# Fitting a nanobody to a NifU N-terminal domain

The binder covers a patch of helices and neighbouring loop, with exposed hydrophobic side chains among charged ones. The target is the NIF system FeS cluster assembly NifU N-terminal domain-containing protein from Candidatus Curtissbacteria. All structures and binding outcomes here are computed, not measured.

Target: MDLYREEILEHWQNPSNFGKFDDADLVINQVNPLCGDKVTFFFKFSQKHLRGGVRASSREHLGGDLSDVMIDDVSFTGSGCAISVASSSMLSEYMKGKKVSSLSKLTGDKVLGLIGGPVTPARLKCAFLPLEVIRKLKDNI

Starting nanobody: QVQLVESGGGLVQPGRSLRLSCAASGYTISDKHLAWYRQAPGKQRELVASIITDGSTDYADSVKGRFTISRDNGKNTVYLQMNSLKPEDTAVYYCNVIEDNYWGQGTQVTVSS

Predicted starting complex, target first:
């Protein structure tokens, strides 16, 4: 039986940043293969560090530190269990204004802390679904 | 290149023991949540055991008291000790790095008289 803390229930019922951007700089899909939960994240990056889109691979092309690529805005859509949606909601709030380099350092323990503590072992993959999106975000920048 | 390689499966009689190993390469597991899953023929993959970064463990009810997950960070390896095996433990066993969604290819365990 899954016990949900009040903050998880609130973010499940009224998720922050829920929706999509028609003009996203990067769109990342992730599916939990065990239960079929899925999320899609839409990212907008700070334009002062981008050239023509979502990638900036060289300081010479942008004139700044590439580790400074920042999340300007984020939204997500998806379906799944309360923990997948709530984790995505809370992590979307956390991502705004963060450097991609700092997000690449997020651990599973930090994600569990952000959602208010541990979940049952059966729900760990649900909780980590948006973290897997962050892993893909680093790979695409 | 990240690889997870399971080993130690086989055919055993009910009541016997096996120890599974999962060696990670190209990847350090010491700060990761790790799990063993299993998939019996015609069934969905299910969680068997997990071990988190502080060493705390958890188990499916069906294996509690019989199976023990452990890790050796120096060898970059996670283990599953399986005691008192039953025919219903027959499955392909997979190790998994939970937060990074890395999976091994699996090792077959068959428990049959």
């Amino acid at each position: 039986m899954d016990l949900y803390r009040e903050e998880i229930l609130e973010h499940w019922q009224n998720p922050s940043n829920f929706g999509k951007f028609d003009d996203a700089d990067l769109v990342i899909n992730q599916v939990n293969p065990l239960c079929g939960d899925k999320v899609t994240f839409f990212f907008k990056f700070s334009q002062k560090h981008l050239r023509g889109g979502v990638r900036a691979s060289s300081r010479e092309h942008l004139g700044g530190d590439l580790s400074d690529v920042m999340i300007d805005d984020v939204s997500f859509t998806g379906s799944g269990c309360a923990i997948s949606v709530a984790s995505s909601s809370m992590l979307s709030e956390y991502m705004k204004g963060k450097k991609v380099s700092s997000l690449s350092k997020l651990t599973g323990d930090k994600v569990l802390g952000l959602i208010g503590g541990p979940v049952t072992p059966a729900r760990l993959k649900c909780a980590f679904l948006p973290l897997e999106v962050i892993r893909k975000l680093k790979d695409n920048i | 290149q990240v690889q997870l390689v399971e080993s130690g499966g086989g055919l055993v009689q009910p009541g016997r023991s096996l120890r599974l190993s999962c060696a990670a390469s190209g990847y350090t597991i010491s700060d990761k949540h790790l799990a063993w899953y299993r998939q019996a023929p015609g069934k969905q993959r299910e969680l068997v055991a997990s071990i988190i970064t502080d060493g705390s463990t958890d188990y499916a009810d069906s294996v509690k008291g019989r199976f023990t997950i452990s890790r050796d960070n120096g060898k970059n390896t996670v283990y599953l000790q399986m005691n008192s095996l039953k025919p219903e433990d027959t499955a392909v066993y997979y190790c998994n790095v939970i937060e990074d969604n890395y999976w091994g290819q699996g090792t077959q365990v068959t428990v049959s008289s």

Numbering is sequential along each chain, without an antibody scheme. Mutations are always in the binder, and the starting design is the first running best.

## Step 1: Ile98→Val/Asp100→Tyr

Q: Does this pair make the predicted association less stable?

A: No, stability is about the same. In CDR3, Val98 keeps isoleucine's contacts with target Leu124, Lys125 and Phe128. Tyr100 trades a salt bridge to target Arg135 for backbone hydrogen bonds to Lys125 and Glu132, perhaps an even exchange. Neither mutation is kept.

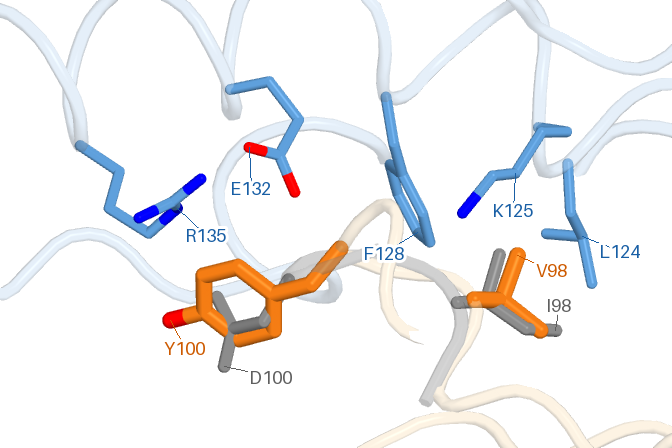
Ile98→Val/Asp100→Tyr near target Lys125, Phe128 and Arg135, with old side chains gray, new ones orange and target residues blue. The close-ups each come from a single predicted structure, whose polar contacts are dashed; only those that persist from model to model count as bonds in the text.

## Step 2: His33→Tyr/Ser56→Asn

Q: Claim: this variant and the running best are predicted to bind about equally. True or false?

A: True, so neither mutation is kept. CDR1's Tyr33 retains histidine's hydrogen bond to target Asp109 and packing against Leu124 and Phe128, and also reaches Gly108 and Leu112. The extra coverage brings no evident gain. Position 56 makes no lasting contact either way.

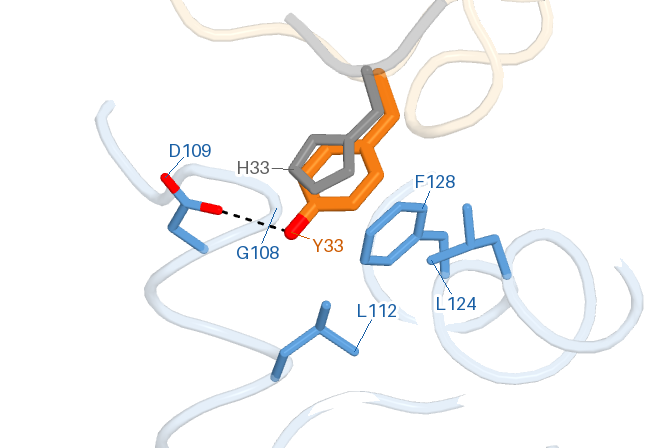
His33→Tyr beside target Asp109, Leu112 and Phe128.

## Step 3: Thr53→Ile/Ile98→Leu

Q: True or false: this variant would outperform the running best in predicted binding.

A: False, it would underperform, and it has no reliable pose. Isoleucine lacks the hydroxyl suited to CDR2 Thr53's hydrogen bond with target Asp109, while leucine shifts the branching beside target Phe128. Either could be responsible.

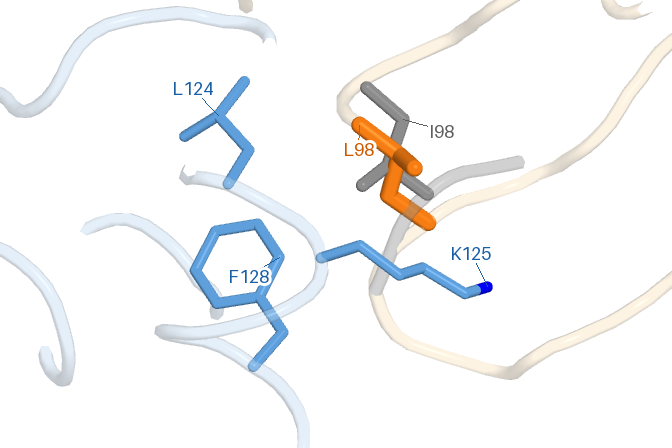
Ile98→Leu near target Leu124, Lys125 and Phe128.

## Step 4: Asp58→Ala/Ile98→Val

Q: Would this pair be expected to raise or lower binding?

A: Lower it, most likely, and the pose is uncertain. CDR2's Asp58 rests against target Pro121, which alanine may be too short to reach. Val98 is tolerated in step 1, casting suspicion on Ala58 without isolating it.

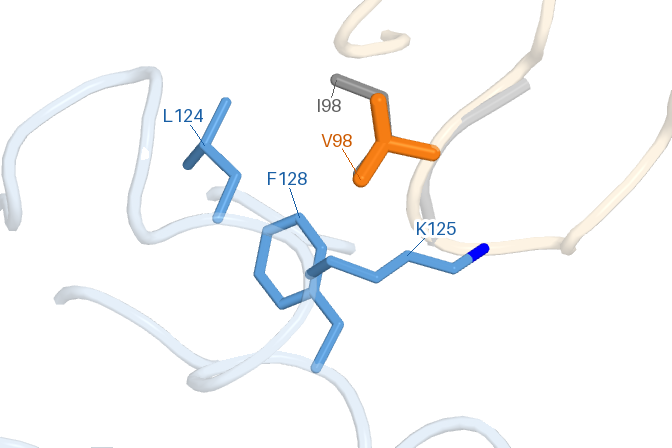
Ile98→Val near target Leu124, Lys125 and Phe128.

## Step 5: His33→Leu/Asp58→Glu

Q: Does this variant show enhanced predicted affinity?

A: No, diminished, with no dependable placement. Leucine gives up histidine's flat, polar ring beside target Asp109 and Phe128. Glutamate keeps the charge at 58 but may be too long beside target Pro121.

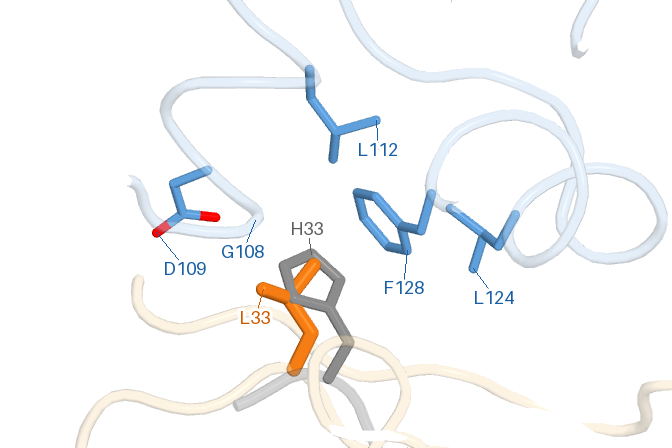
His33→Leu near target Asp109, Leu124 and Phe128.

## Step 6: Ile98→Val/Asp100→Glu

Q: Does this pair make the modelled association less stable?

A: Yes, and the pose is unresolved. Only position 100 differs from step 1, so alongside Val98, glutamate fares worse than tyrosine. It could in principle keep aspartate's salt bridge to target Arg135, so charge alone seems insufficient.

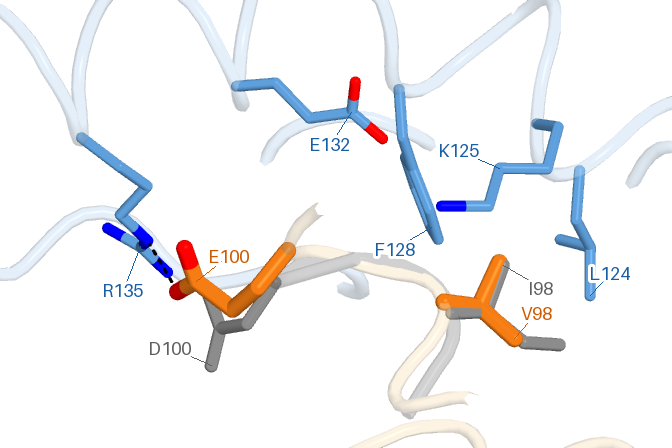
Ile98→Val/Asp100→Glu near target Phe128, Glu132 and Arg135.

## Step 7: His33→Tyr/Asp100→His

Q: Claim: this variant and the running best are predicted to bind about equally. True or false?

A: False; the variant binds better in the model and becomes the running best. His100 loses the salt bridge but packs against target Leu131, Glu132 and Arg135, with a hydrogen bond to Glu132 and a backbone one to Lys125. Binder Asn101 shifts from those last two residues to target Pro33.

Tyr33 repeats its contacts from the step 2 tie, which points toward His100 without proving it. A polar ring plausibly suits this mix of hydrophobic and oppositely charged neighbours.

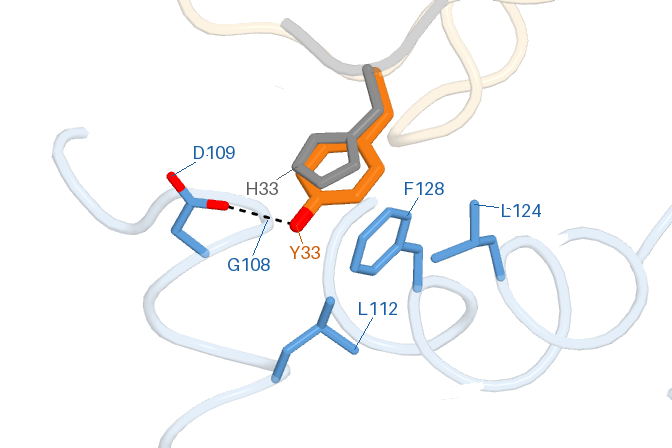
His33→Tyr beside target Gly108, Asp109 and Leu112.

## Step 8: Val97→Leu/Ile98→Val

Q: True or false: this variant would outperform the running best in predicted binding.

A: False, it would fall far behind, without a credible pose. Val97 only grazes target Lys125, so contacts explain little. Leucine may disturb the base of CDR3 just as Val98 offers less bulk to target Phe128.

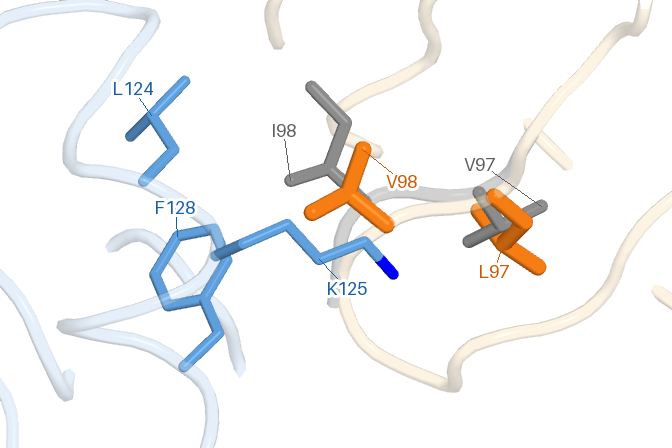
Val97→Leu/Ile98→Val overlaid on the earlier pose, near target Leu124, Lys125 and Phe128.

## Step 9: Tyr33→His/Ser50→Asn

Q: Would this pair be expected to raise or lower binding?

A: Lower it sharply, leaving the placement uncertain. Histidine covers less of the target than tyrosine but serves in the starting design. That makes CDR2's Asn50 the likelier problem: its amide may fit poorly where serine just brushes target Pro121.

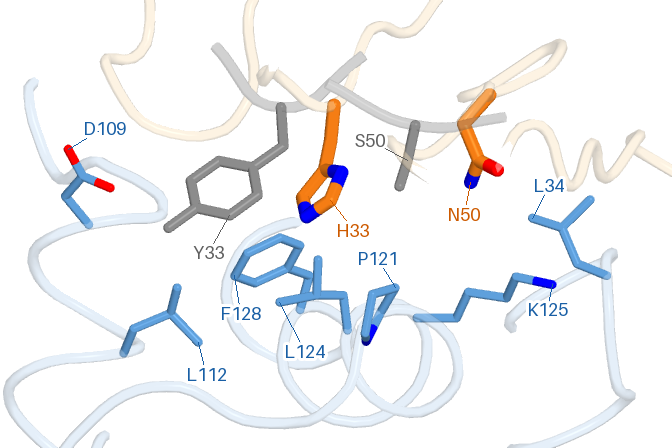
Tyr33→His/Ser50→Asn near target Asp109, Pro121 and Leu124.

## Step 10: Asp58→Ile/Glu99→Lys

Q: Does this variant show enhanced predicted affinity?

A: No, greatly diminished, with no reliable pose. CDR3's Glu99 lies against target Phe128 and Leu131, and lysine reverses its charge on a helix carrying Lys125 and Arg135. Isoleucine also puts a branched side chain beside target Pro121. Their effects cannot be separated.

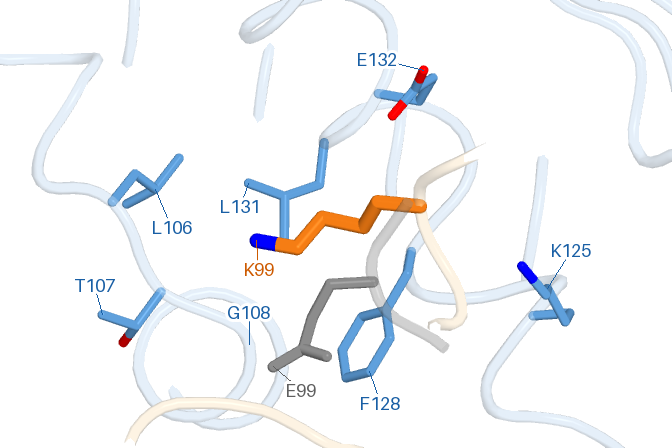
Glu99→Lys overlaid on the earlier pose, near target Gly108, Phe128 and Leu131.

## Step 11: Val97→Phe/Tyr102→Ser

Q: Does this pair make the predicted association less stable?

A: Yes, much less, and no pose is trustworthy. Serine removes the CDR3 ring lying against target Arg135, a favourable partner for aromatics. Phenylalanine may also crowd the loop's base near target Lys125.

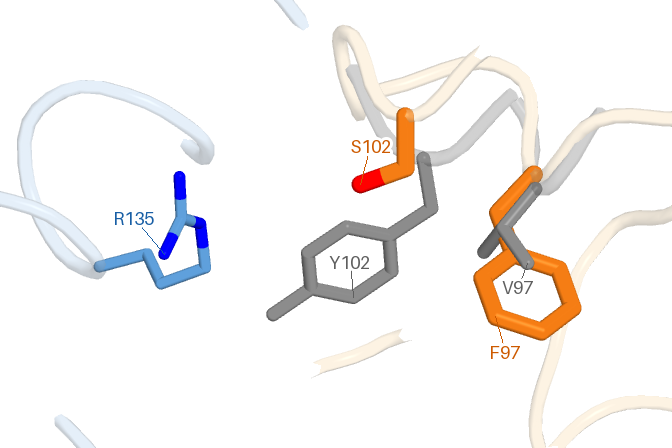
Val97→Phe/Tyr102→Ser overlaid on the earlier pose, with target Arg135.

## Step 12: Tyr33→Val/Glu99→Asp

Q: Claim: this variant and the running best are predicted to bind about equally. True or false?

A: False; the variant is predicted to bind far worse, with an unresolved pose. Both side chains shrink beside target Phe128, possibly uncovering it, and valine cannot replace tyrosine's hydrogen bond to target Asp109.

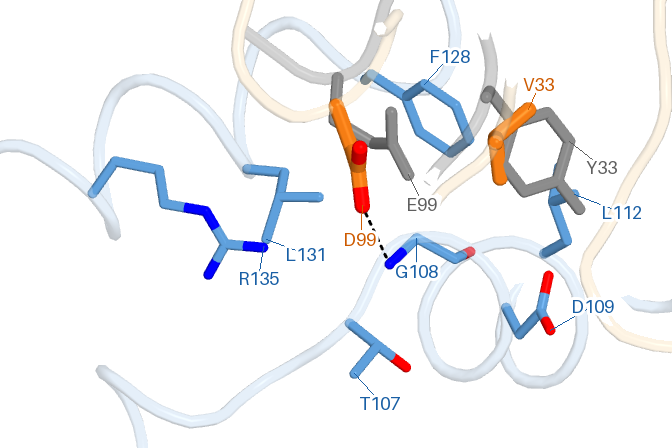
Tyr33→Val/Glu99→Asp near target Asp109, Phe128 and Leu131.

## Step 13: Tyr33→His/Asn101→Asp

Q: True or false: this variant would outperform the running best in predicted binding.

A: True, and it becomes the running best. His33 touches only target Leu124 and Phe128, while binder Glu99 regains target Gly108. Asp101 leaves target Pro33 to pack against Glu132 and form a backbone hydrogen bond with it. With contacts lost and two acids brought together, the gain is hard to explain. The result does strengthen the suspicion of Asn50 in step 9.

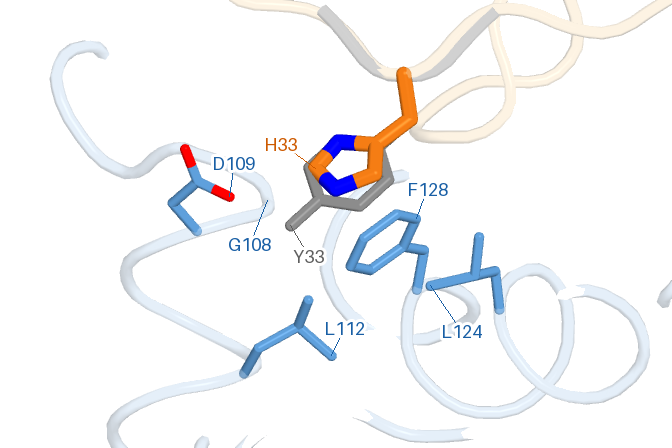
Tyr33→His near target Asp109, Leu124 and Phe128.

## Step 14: Ser50→Thr/Asp54→Asn

Q: Would this pair be expected to raise or lower binding?

A: Raise it, most likely, and both mutations carry forward. Threonine's added methyl suits the nonpolar ring of target Pro121, and a glancing touch becomes real packing. CDR2 position 54 has no stable contact before or after, though removing its charge may contribute.

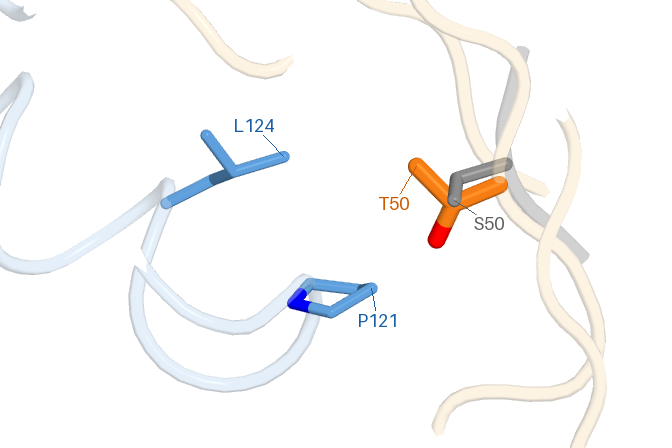
Ser50→Thr beside target Pro121 and Leu124.

## Step 15: His100→Tyr/Tyr102→Trp

Q: Does this variant show enhanced predicted affinity?

A: No, comparable, so the running best stands. Tyr100 keeps histidine's packing but loses its hydrogen bond to target Glu132, and Trp102 still covers target Arg135. Binder His33 regains a hydrogen bond to target Asp109, while binder Asp101 loses one to target Gln30. Both mutated sites seem to accept other rings.

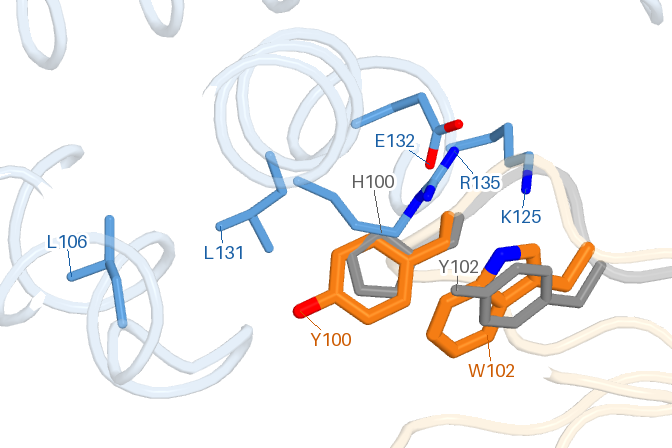
His100→Tyr/Tyr102→Trp near target Leu131, Glu132 and Arg135.

## Step 16: Thr53→Ser/Tyr102→Ala

Q: Does this pair make the modelled association less stable?

A: Yes. Ser53 keeps the hydrogen bond to target Asp109 but loses threonine's packing there. Ala102 no longer reaches target Arg135, and binder His100 slips off target Leu131. Thinner packing is the probable cost.

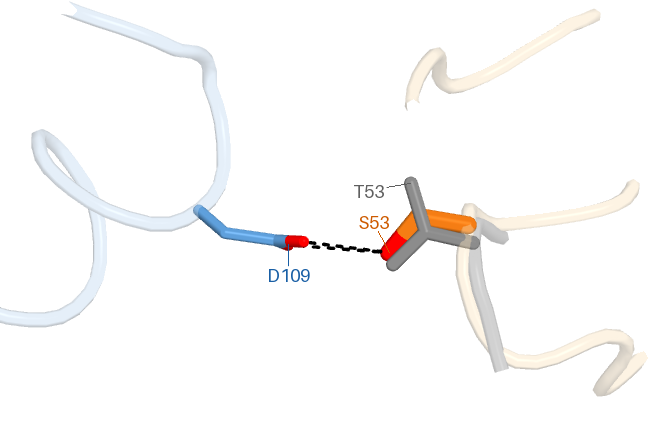
Thr53→Ser beside target Asp109.

## Step 17: Asp58→Glu/Glu99→Trp

Q: Claim: this variant and the running best are predicted to bind about equally. True or false?

A: False; predicted binding is far worse, and the pose is uncertain. Tryptophan may not fit Glu99's place among target Gly108, Phe128 and Leu131. Glu58, beside target Pro121, also features in the step 5 loss and may share the blame.

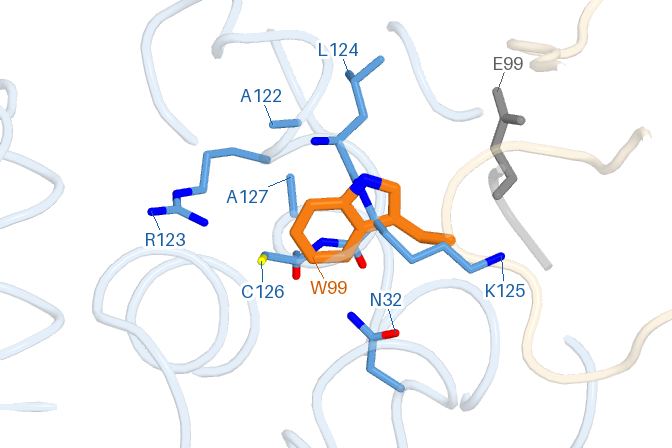
Glu99→Trp overlaid on the earlier pose, near target Leu124, Lys125 and Cys126.

## Step 18: Asp31→Ser/Glu99→Asp

Q: True or false: this variant would outperform the running best in predicted binding.

A: False, it would trail badly, with no dependable placement. CDR1's Asp31 only skims target Thr107, so shortening Glu99 is the likelier cause, as it may be in step 12. Aspartate keeps the charge but has one less methylene to lay against target Phe128 and Leu131.

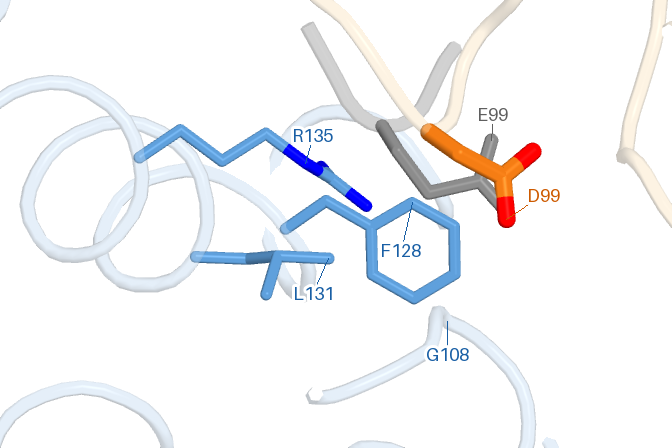
Glu99→Asp near target Gly108, Phe128 and Leu131.

## The resulting design

The best design overall comes from step 14 and carries Ser50→Thr/Asp54→Asn/Asp100→His/Asn101→Asp. It is predicted to bind far better than the start, with moderate confidence in its interface.

Final nanobody: QVQLVESGGGLVQPGRSLRLSCAASGYTISDKHLAWYRQAPGKQRELVATIITNGSTDYADSVKGRFTISRDNGKNTVYLQMNSLKPEDTAVYYCNVIEHDYWGQGTQVTVSS

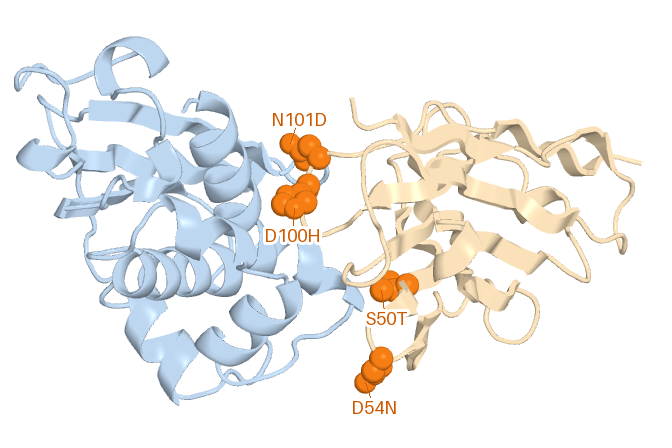
The final complex, with the target pale blue, the binder pale orange and side chains that differ from the start as orange spheres.

## What this target wants

The predictions favor covering target Leu124, Phe128 and Leu131 with a ring at binder position 33, a branched hydrophobe such as Ile98, and the full length of Glu99. Near target Glu132 and Arg135, they favor rings at binder positions 100 and 102, with Asp101 alongside hydrogen-bonding to target Gln30.

Target Pro121 is met by binder Leu47, Thr50 and Asp58, and target Asp109 by the hydroxyl and methyl of binder Thr53. Framework residues Tyr37, Arg45 and Trp103, never varied, pack around target Leu34.

The predictions discourage replacing binder Asp58 or Glu99, even with the other acid, enlarging Val97, placing asparagine at 50, or removing the rings at 33 and 102. Because every mutation comes paired with another, these preferences remain inferences.